A binder for the HTH domain-containing protein from Marinomonas has a mixed surface to cover. The site is largely helical, and its leucines and alanines lie beside polar side chains that need hydrogen-bond partners once water is displaced. The binder here is a nanobody.

Target sequence: MMSTENRPSIQRQQTILLLLALDGKVFSETLKLRFNVSDRIIYNDMIYLEKAGLLKRIDAGAIAVEACSESQEEK

Starting nanobody: QLQLVESGGGLVQAGGSLRLSCTASGSYGMAGWFRQGPGKEREFVAVIFASDGSTYYVDSVKGRFTISRDNAKNTLYLQMNSLKSEDTAVYYCAAVRSPRGIGFNYWGKGTRVTVSS

This is the structural model for those sequences.
């Protein structure tokens, strides 16, 4: 309860999601350099976000997930 | 479906201020502002995440622009201070309806901002 709302991993993951929303794709090497973190940290972010359904991993990074029925209507 | 309506654009002198508004007809995961200047590609300006209110900005507007949200009115704002001629653009409100999808798939029609030198 006393912990901050903006932990570094949350901020990093939100930035990844923003970049996916902007570009449709992100590259692991770009993210590693941008955040100045290890390959393992980016890998763990990608695993977490993919398990949450928020991206699809590819060899070089990740691409945006297409929603099944989002484009026209919302239930 | 999500509808977004912008307002607040206009003509302003360099160094001046302007506040844009965007009212949404439904919920979203993140929403923000993009702009397209004359002869330029559309560029990201600012975004706010609905989950925790975190904000992110393009470097060129940091310290000058502030994005905020009034949840009761389902309205987001862009306060633009210290305006420069380079800020002249049509400003669009856009949203992502997370978690069901990724992508700014919902767009307003835009509001024009002209900064005179």
């Amino acid at each position: 309860m006393m912990s901050t709302e903006n932990r570094p991993s949350i901020q990093r993951q939100q930035t990844i999601l923003l970049l996916l929303a902007l570009d449709g794709k992100v590259f692991s090497e770009t993210l590693k350099l941008r955040f100045n973190v290890s390959d393992r940290i980016i890998y763990n972010d990608m695993i977490y976000l993919e398990k949450a359904g928020l991206l699809k991993r590819i060899d070089a990074g990740a691409i945006a997930v297409e929603a099944c029925s989002e484009s026209q209507e919302e239930k | 479906q999500l509808q977004l309506v912008e307002s607040g654009g206009g003509l302003v002198q360099a160094g001046g201020s302007l506040r844009l508004s965007c009212t949404a007809s439904g919920s979203y995961g993140m929403a923000g502002w993009f702009r397209q200047g004359p002869g330029k590609e559309r560029e990201f300006v600012a975004v706010i995440f609905a989950s925790d209110g975190s904000t992110y900005y393009v470097d060129s507007v940091k310290g000058r622009f502030t994005i905020s949200r009034d949840n009761a009115k389902n309205t987001l704002y862009l306060q633009m201070n210290s305006l420069k001629s380079e800020d002249t653009a049509v400003y669009y409100c856009a949203a992502v309806r997370s978690p069901r999808g990724i992508g700014f798939n919902y767009w307003g029609k835009g509001t024009r901002v002209t900064v005179s030198s």

Residues are numbered sequentially along each chain, not by an antibody convention. However plausible they look, all structures and binding effects here are computed, not measured.

At the start, the binder's Met30, Phe34, Phe44, Val47 and Phe104 together cover the target's Leu17, Leu18, Ala21 and Leu22. Binder residues Asp52, Ser54 and Tyr56 hydrogen-bond to target Gln14, and binder Phe49 rests against it. Each design edits the template, the best nanobody so far, and is compared with it.

The first design, G103L, ranks lower. Binder Gly103 only grazes target Ala21, and with leucine the complex cannot be modelled reliably. There may be too little room for a large side chain.

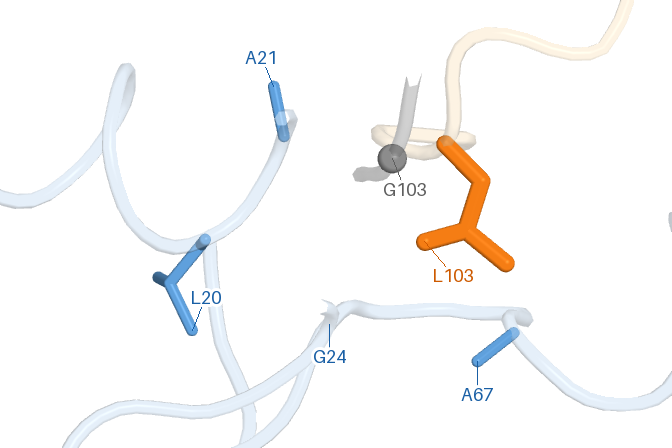
G103L is shown near target Leu20, Ala21 and Ala67, with the old side chain gray, the new one orange and target residues blue. Throughout, dashed lines are the polar contacts of just the one model drawn; a bond that most other predictions lack is treated as absent in the text.

G101R is expected to enhance affinity. Glycine only brushes target Val65 and Ala67, whereas arginine lies against Ala67, suggesting that its long side chain usefully reaches this loop. This design becomes the template.

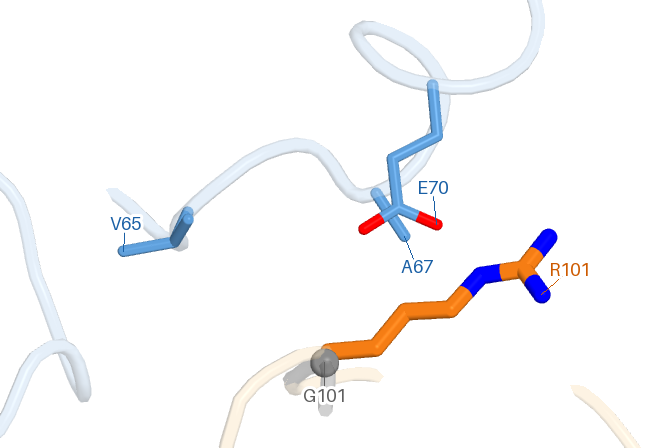
G101R is shown with target Val65, Ala67 and Glu70.

With F49L, Y56K, R100I and F104L together, predicted binding is far weaker, and no dependable binding geometry emerges. The edits remove aromatic rings that cover target Gln14 and the leucine patch, along with an arginine at the rim. Losing the rings is a likely cause, but no single edit can be blamed.

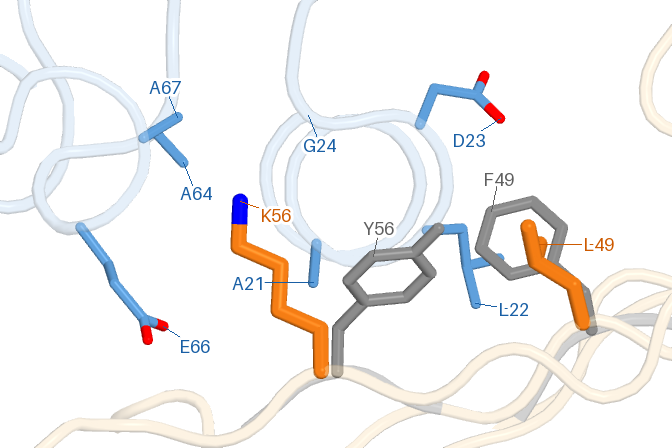
Y56K and F49L are shown near target Leu22, Asp23 and Glu66, with the old binder laid onto the new pose.

Combining M30Q, Y56R, R101L and G103S sharply decreases predicted affinity and leaves the binder's placement uncertain. In the template, Met30 covers target Leu17 and Leu18, while Tyr56 bonds to target Gln14. A polar amide against leucines and the loss of tyrosine's ring could both be costly, though the other edits may contribute.

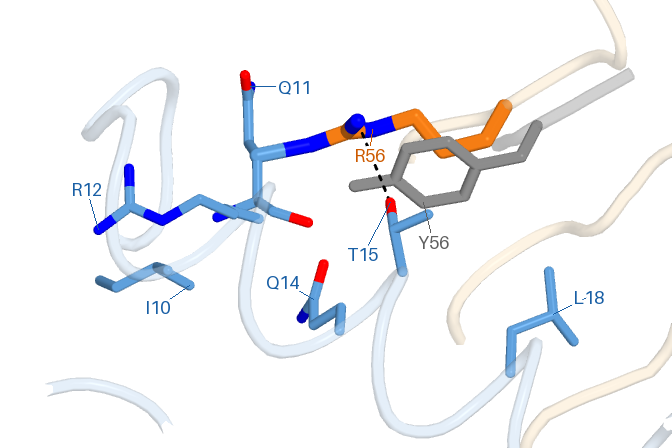
Y56R is shown with target Gln11, Gln14 and Leu18.

S54N leaves predicted affinity about the same. Asparagine hydrogen-bonds to target Gln14 as serine does, so either small polar group seems to serve. The template keeps serine.

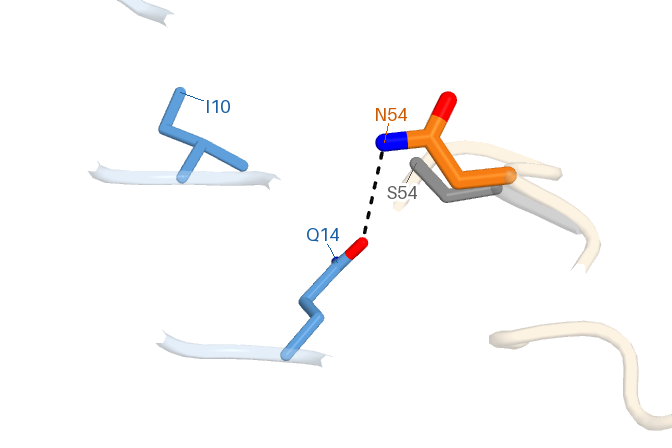
S54N is shown beside target Ile10 and Gln14.

F49Y is far inferior by the score. Binder Phe49 nestles against target Gln14 and Leu17, and adding just a hydroxyl leaves no convincing complex. The ring may occupy a snug space with neither room nor a partner for that group.

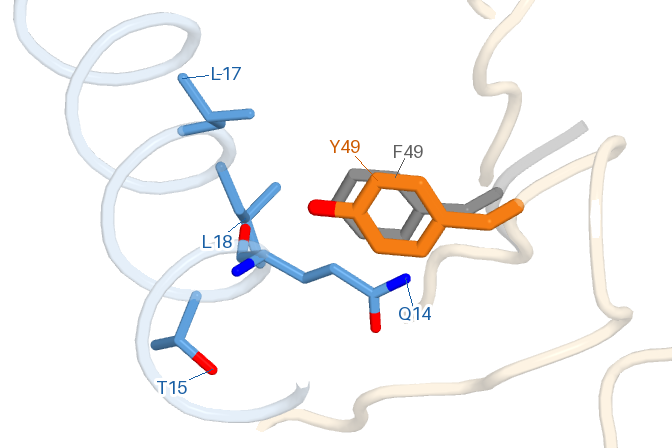
F49Y is shown among target Gln14, Leu17 and Leu18.

P99S ranks about level with the template and is not kept. Proline and serine both merely skim target Leu54, suggesting that proline's rigid ring matters little here.

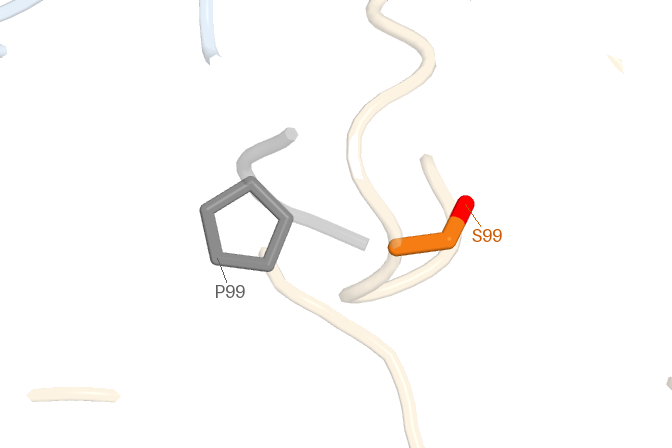
P99S is shown with the old binder laid onto the new pose and no target residue near enough to draw.

The set F49L, S54Q, Y56T and R100F is expected to reduce affinity greatly. The first three edits all alter side chains that meet target Gln14, and the resulting complex is too uncertain to read. Reshaping so much around that glutamine plausibly spoils the fit.

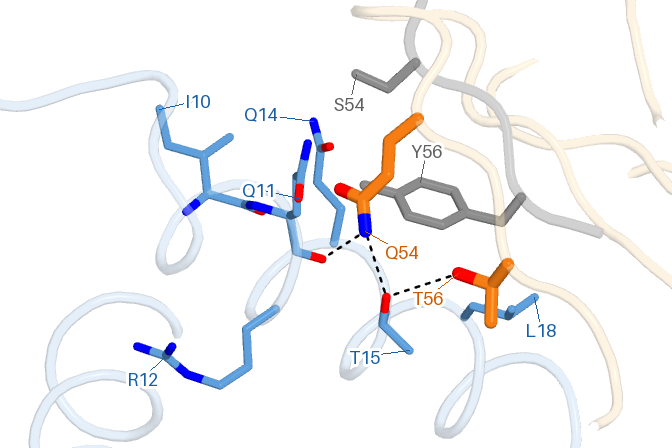
Y56T and S54Q are shown with target Ile10, Gln11 and Gln14.

M30F, P99G, R100G and N105A together make little difference to predicted binding. Binder Phe30 keeps methionine's contacts with target Leu17 and Leu18 and adds Ala21, while binder Ile102 gains target Leu54. The other replaced side chains had little or no contact to lose. The added contacts bring no clear benefit, and the template stands.

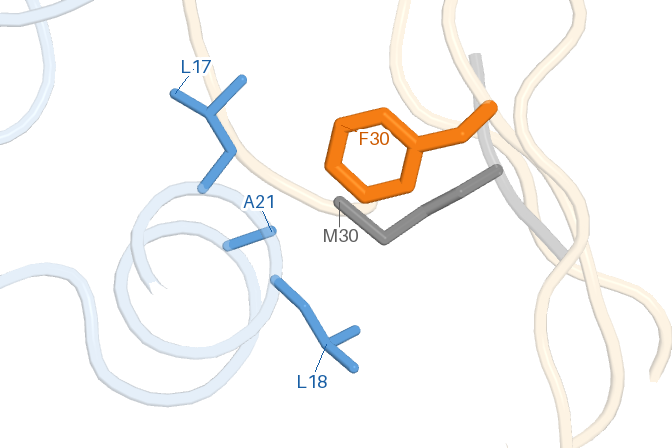
M30F is shown with target Leu17, Leu18 and Ala21.

A design carrying M30Y, S54L, R100A and R101V ranks far lower and cannot be placed with confidence. Leucine cannot supply serine's hydrogen bond to target Gln14, valine lacks arginine's reach toward target Ala67, and tyrosine brings a hydroxyl to a position facing leucines. Any of these could matter.

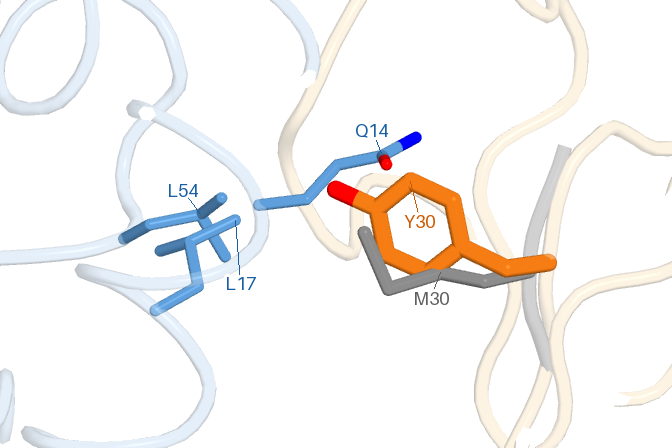
M30Y is shown near target Gln14, Leu17 and Leu54, with the old binder laid onto the new pose.

Predicted affinity decreases steeply with D52G, P99G, I102L and G103S. Glycine removes the binder's Asp52 side chain, a hydrogen-bond partner of target Gln14, and leucine reshapes a contact with target Leu20, Ala21 and Ala64. The lost bond is a reasonable suspect, but there is no trustworthy structure to check.

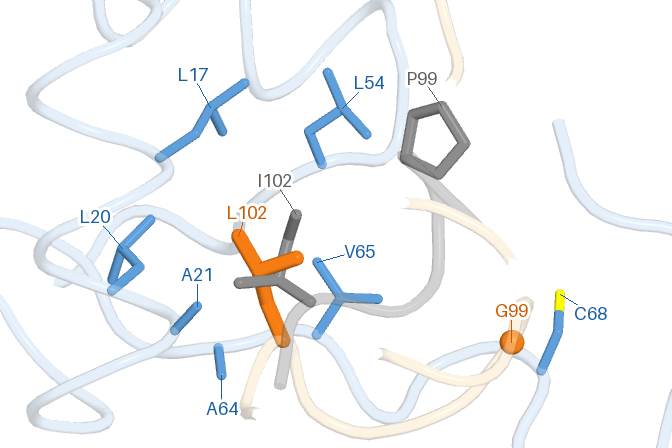
I102L and P99G are shown with target Leu20, Ala21, Leu54 and Ala64.

F49L alone makes predicted binding much weaker, with no well-defined complex. Leucine is hydrophobic but lacks the flat ring that meets target Gln14 and Leu17. Since tyrosine also fares badly, the position seems to need both phenylalanine's shape and its nonpolar tip. This edit could by itself account for the earlier combinations that contain it.

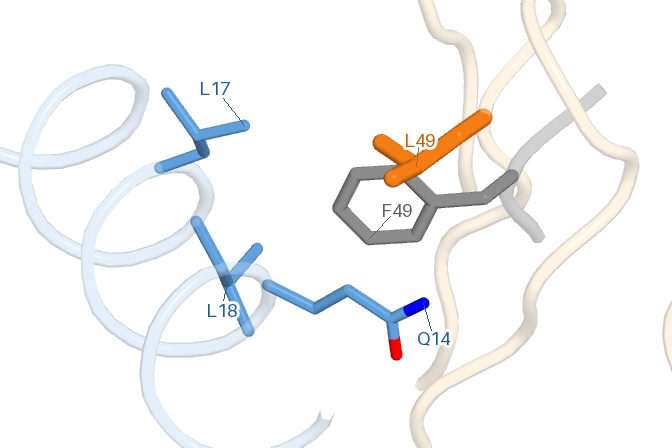
F49L is shown beside target Gln14, Leu17 and Leu18.

V96L ranks far below the template. Binder Val96 makes only glancing contact with target Ala21, and the leucine variant finds no reliable placement. So light a contact does not explain the loss, though the larger side chain might crowd the binder's own loop.

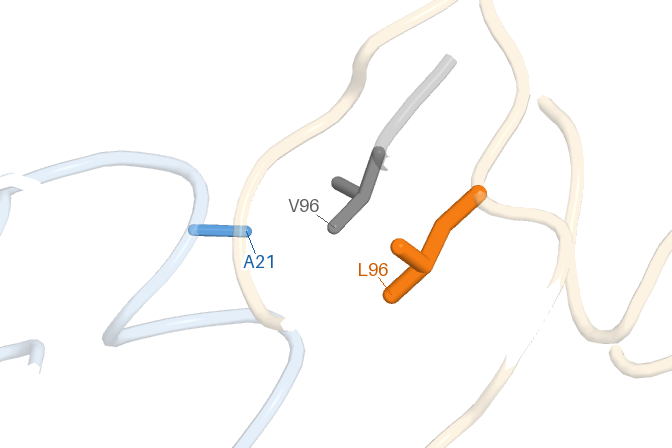
V96L is shown with target Ala21.

G29F is superior by the score. Glycine has no lasting contact with the target, whereas phenylalanine settles against target Leu17, probably burying more of the hydrophobic patch. The template now carries G29F as well as G101R.

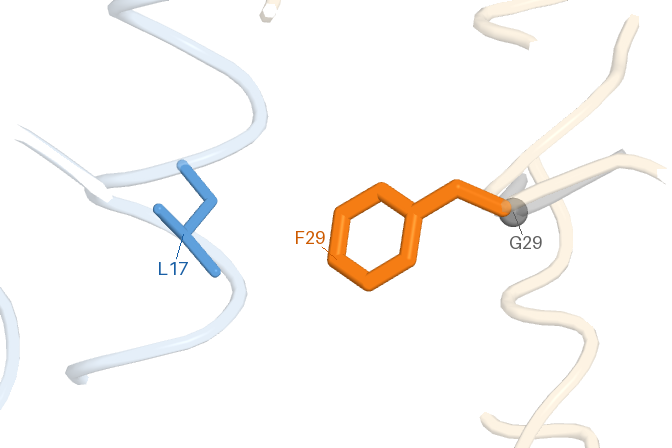
G29F is shown with target Leu17.

With D52N, S54N, P99G and G103S, predicted affinity increases. Both asparagines preserve hydrogen bonds to target Gln14, and binder Ser103 stays in light contact with target Ala21. Binder Gly99 gives up the packing against target Leu54 that proline has in the current template, but binder Phe29 now reaches that leucine, and binder Arg101 lies along target Ala64 and Val65. A more flexible loop may permit this rearrangement, although no edit can take sole credit. All four enter the template.

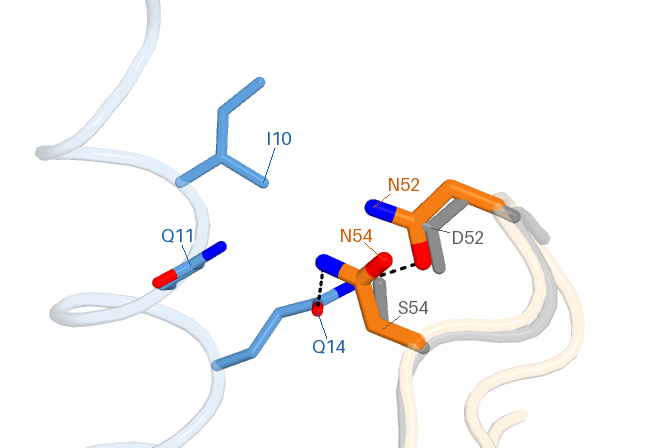
D52N and S54N are shown with target Ile10, Gln11 and Gln14.

V47Y, Y56I, R101W and S103R together are far inferior by the score, and their contacts cannot be assigned reliably. The edits remove Tyr56's hydrogen bond to target Gln14 and a salt bridge that the template's Arg101 makes with target Glu66. They also put bulky groups where small ones face target Leu18 and Ala21, so both lost polar pairing and crowding are possible causes.

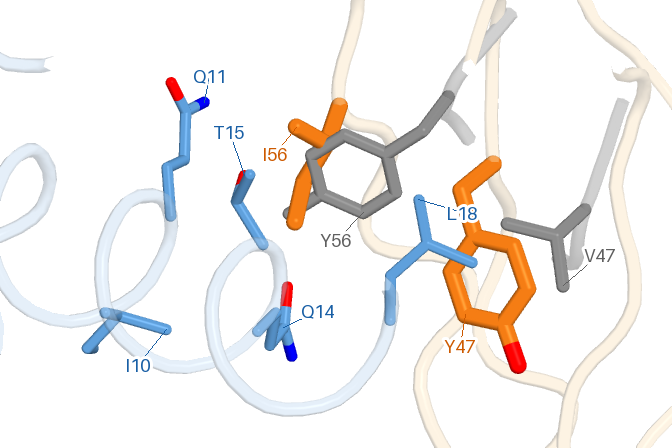
Y56I and V47Y are shown with target Gln14, Thr15 and Leu18.

I102L leaves predicted binding essentially unchanged and is not adopted. Leucine keeps target Leu20 and Ala21 and trades Leu54 for Leu17. Meanwhile, binder Met30 loses its packing against target Leu17, as does binder Arg101 against target Ala64 and Val65. The interface appears to accommodate either isomer.

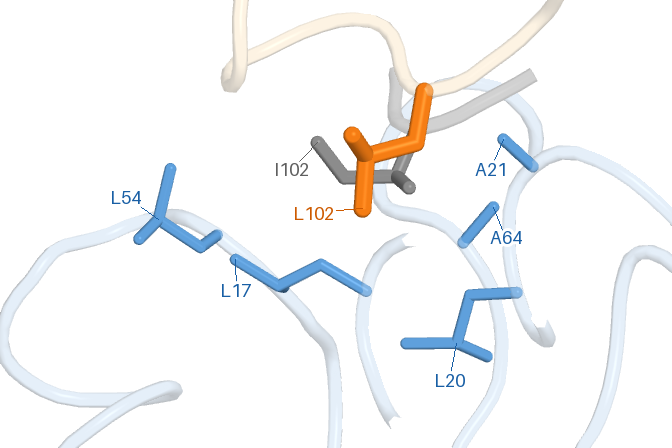
I102L is shown among target Leu17, Leu20, Ala21 and Leu54.

The best design overall carries G29F, D52N, S54N, P99G, G101R and G103S. It ranks far higher than the starting nanobody, and its interface is predicted with confidence.

Final nanobody: QLQLVESGGGLVQAGGSLRLSCTASGSYFMAGWFRQGPGKEREFVAVIFASNGNTYYVDSVKGRFTISRDNAKNTLYLQMNSLKSEDTAVYYCAAVRSGRRISFNYWGKGTRVTVSS

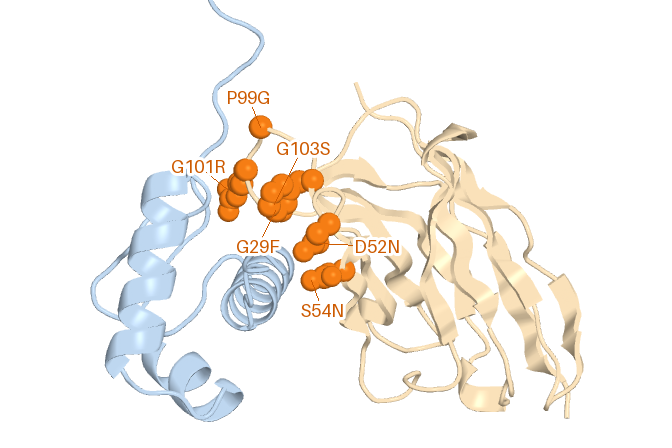
The whole final complex is shown with the target pale blue, the binder pale orange and side chains that differ from the start as orange spheres.

Against this target, the predictions favor a hydrophobic cover for the helical patch from Leu17 to Leu22, supplied by binder Phe29, Met30, Phe34, Phe44, Val47, Phe104 and isoleucine or leucine at 102. Around target Gln14, they favor phenylalanine at binder position 49 and hydrogen-bonding side chains nearby, here Ser51, Asn52, Asn54 and Tyr56. At binder position 101, a long, positively charged arginine suits the target loop from Ala64 to Glu66, while position 99 tolerates small replacements. The changes to avoid are tyrosine or leucine at binder position 49, leucine at 96 and bulky residues at 103. Removing hydrogen-bond partners of target Gln14 also looks unfavorable, although that evidence comes only from combined edits.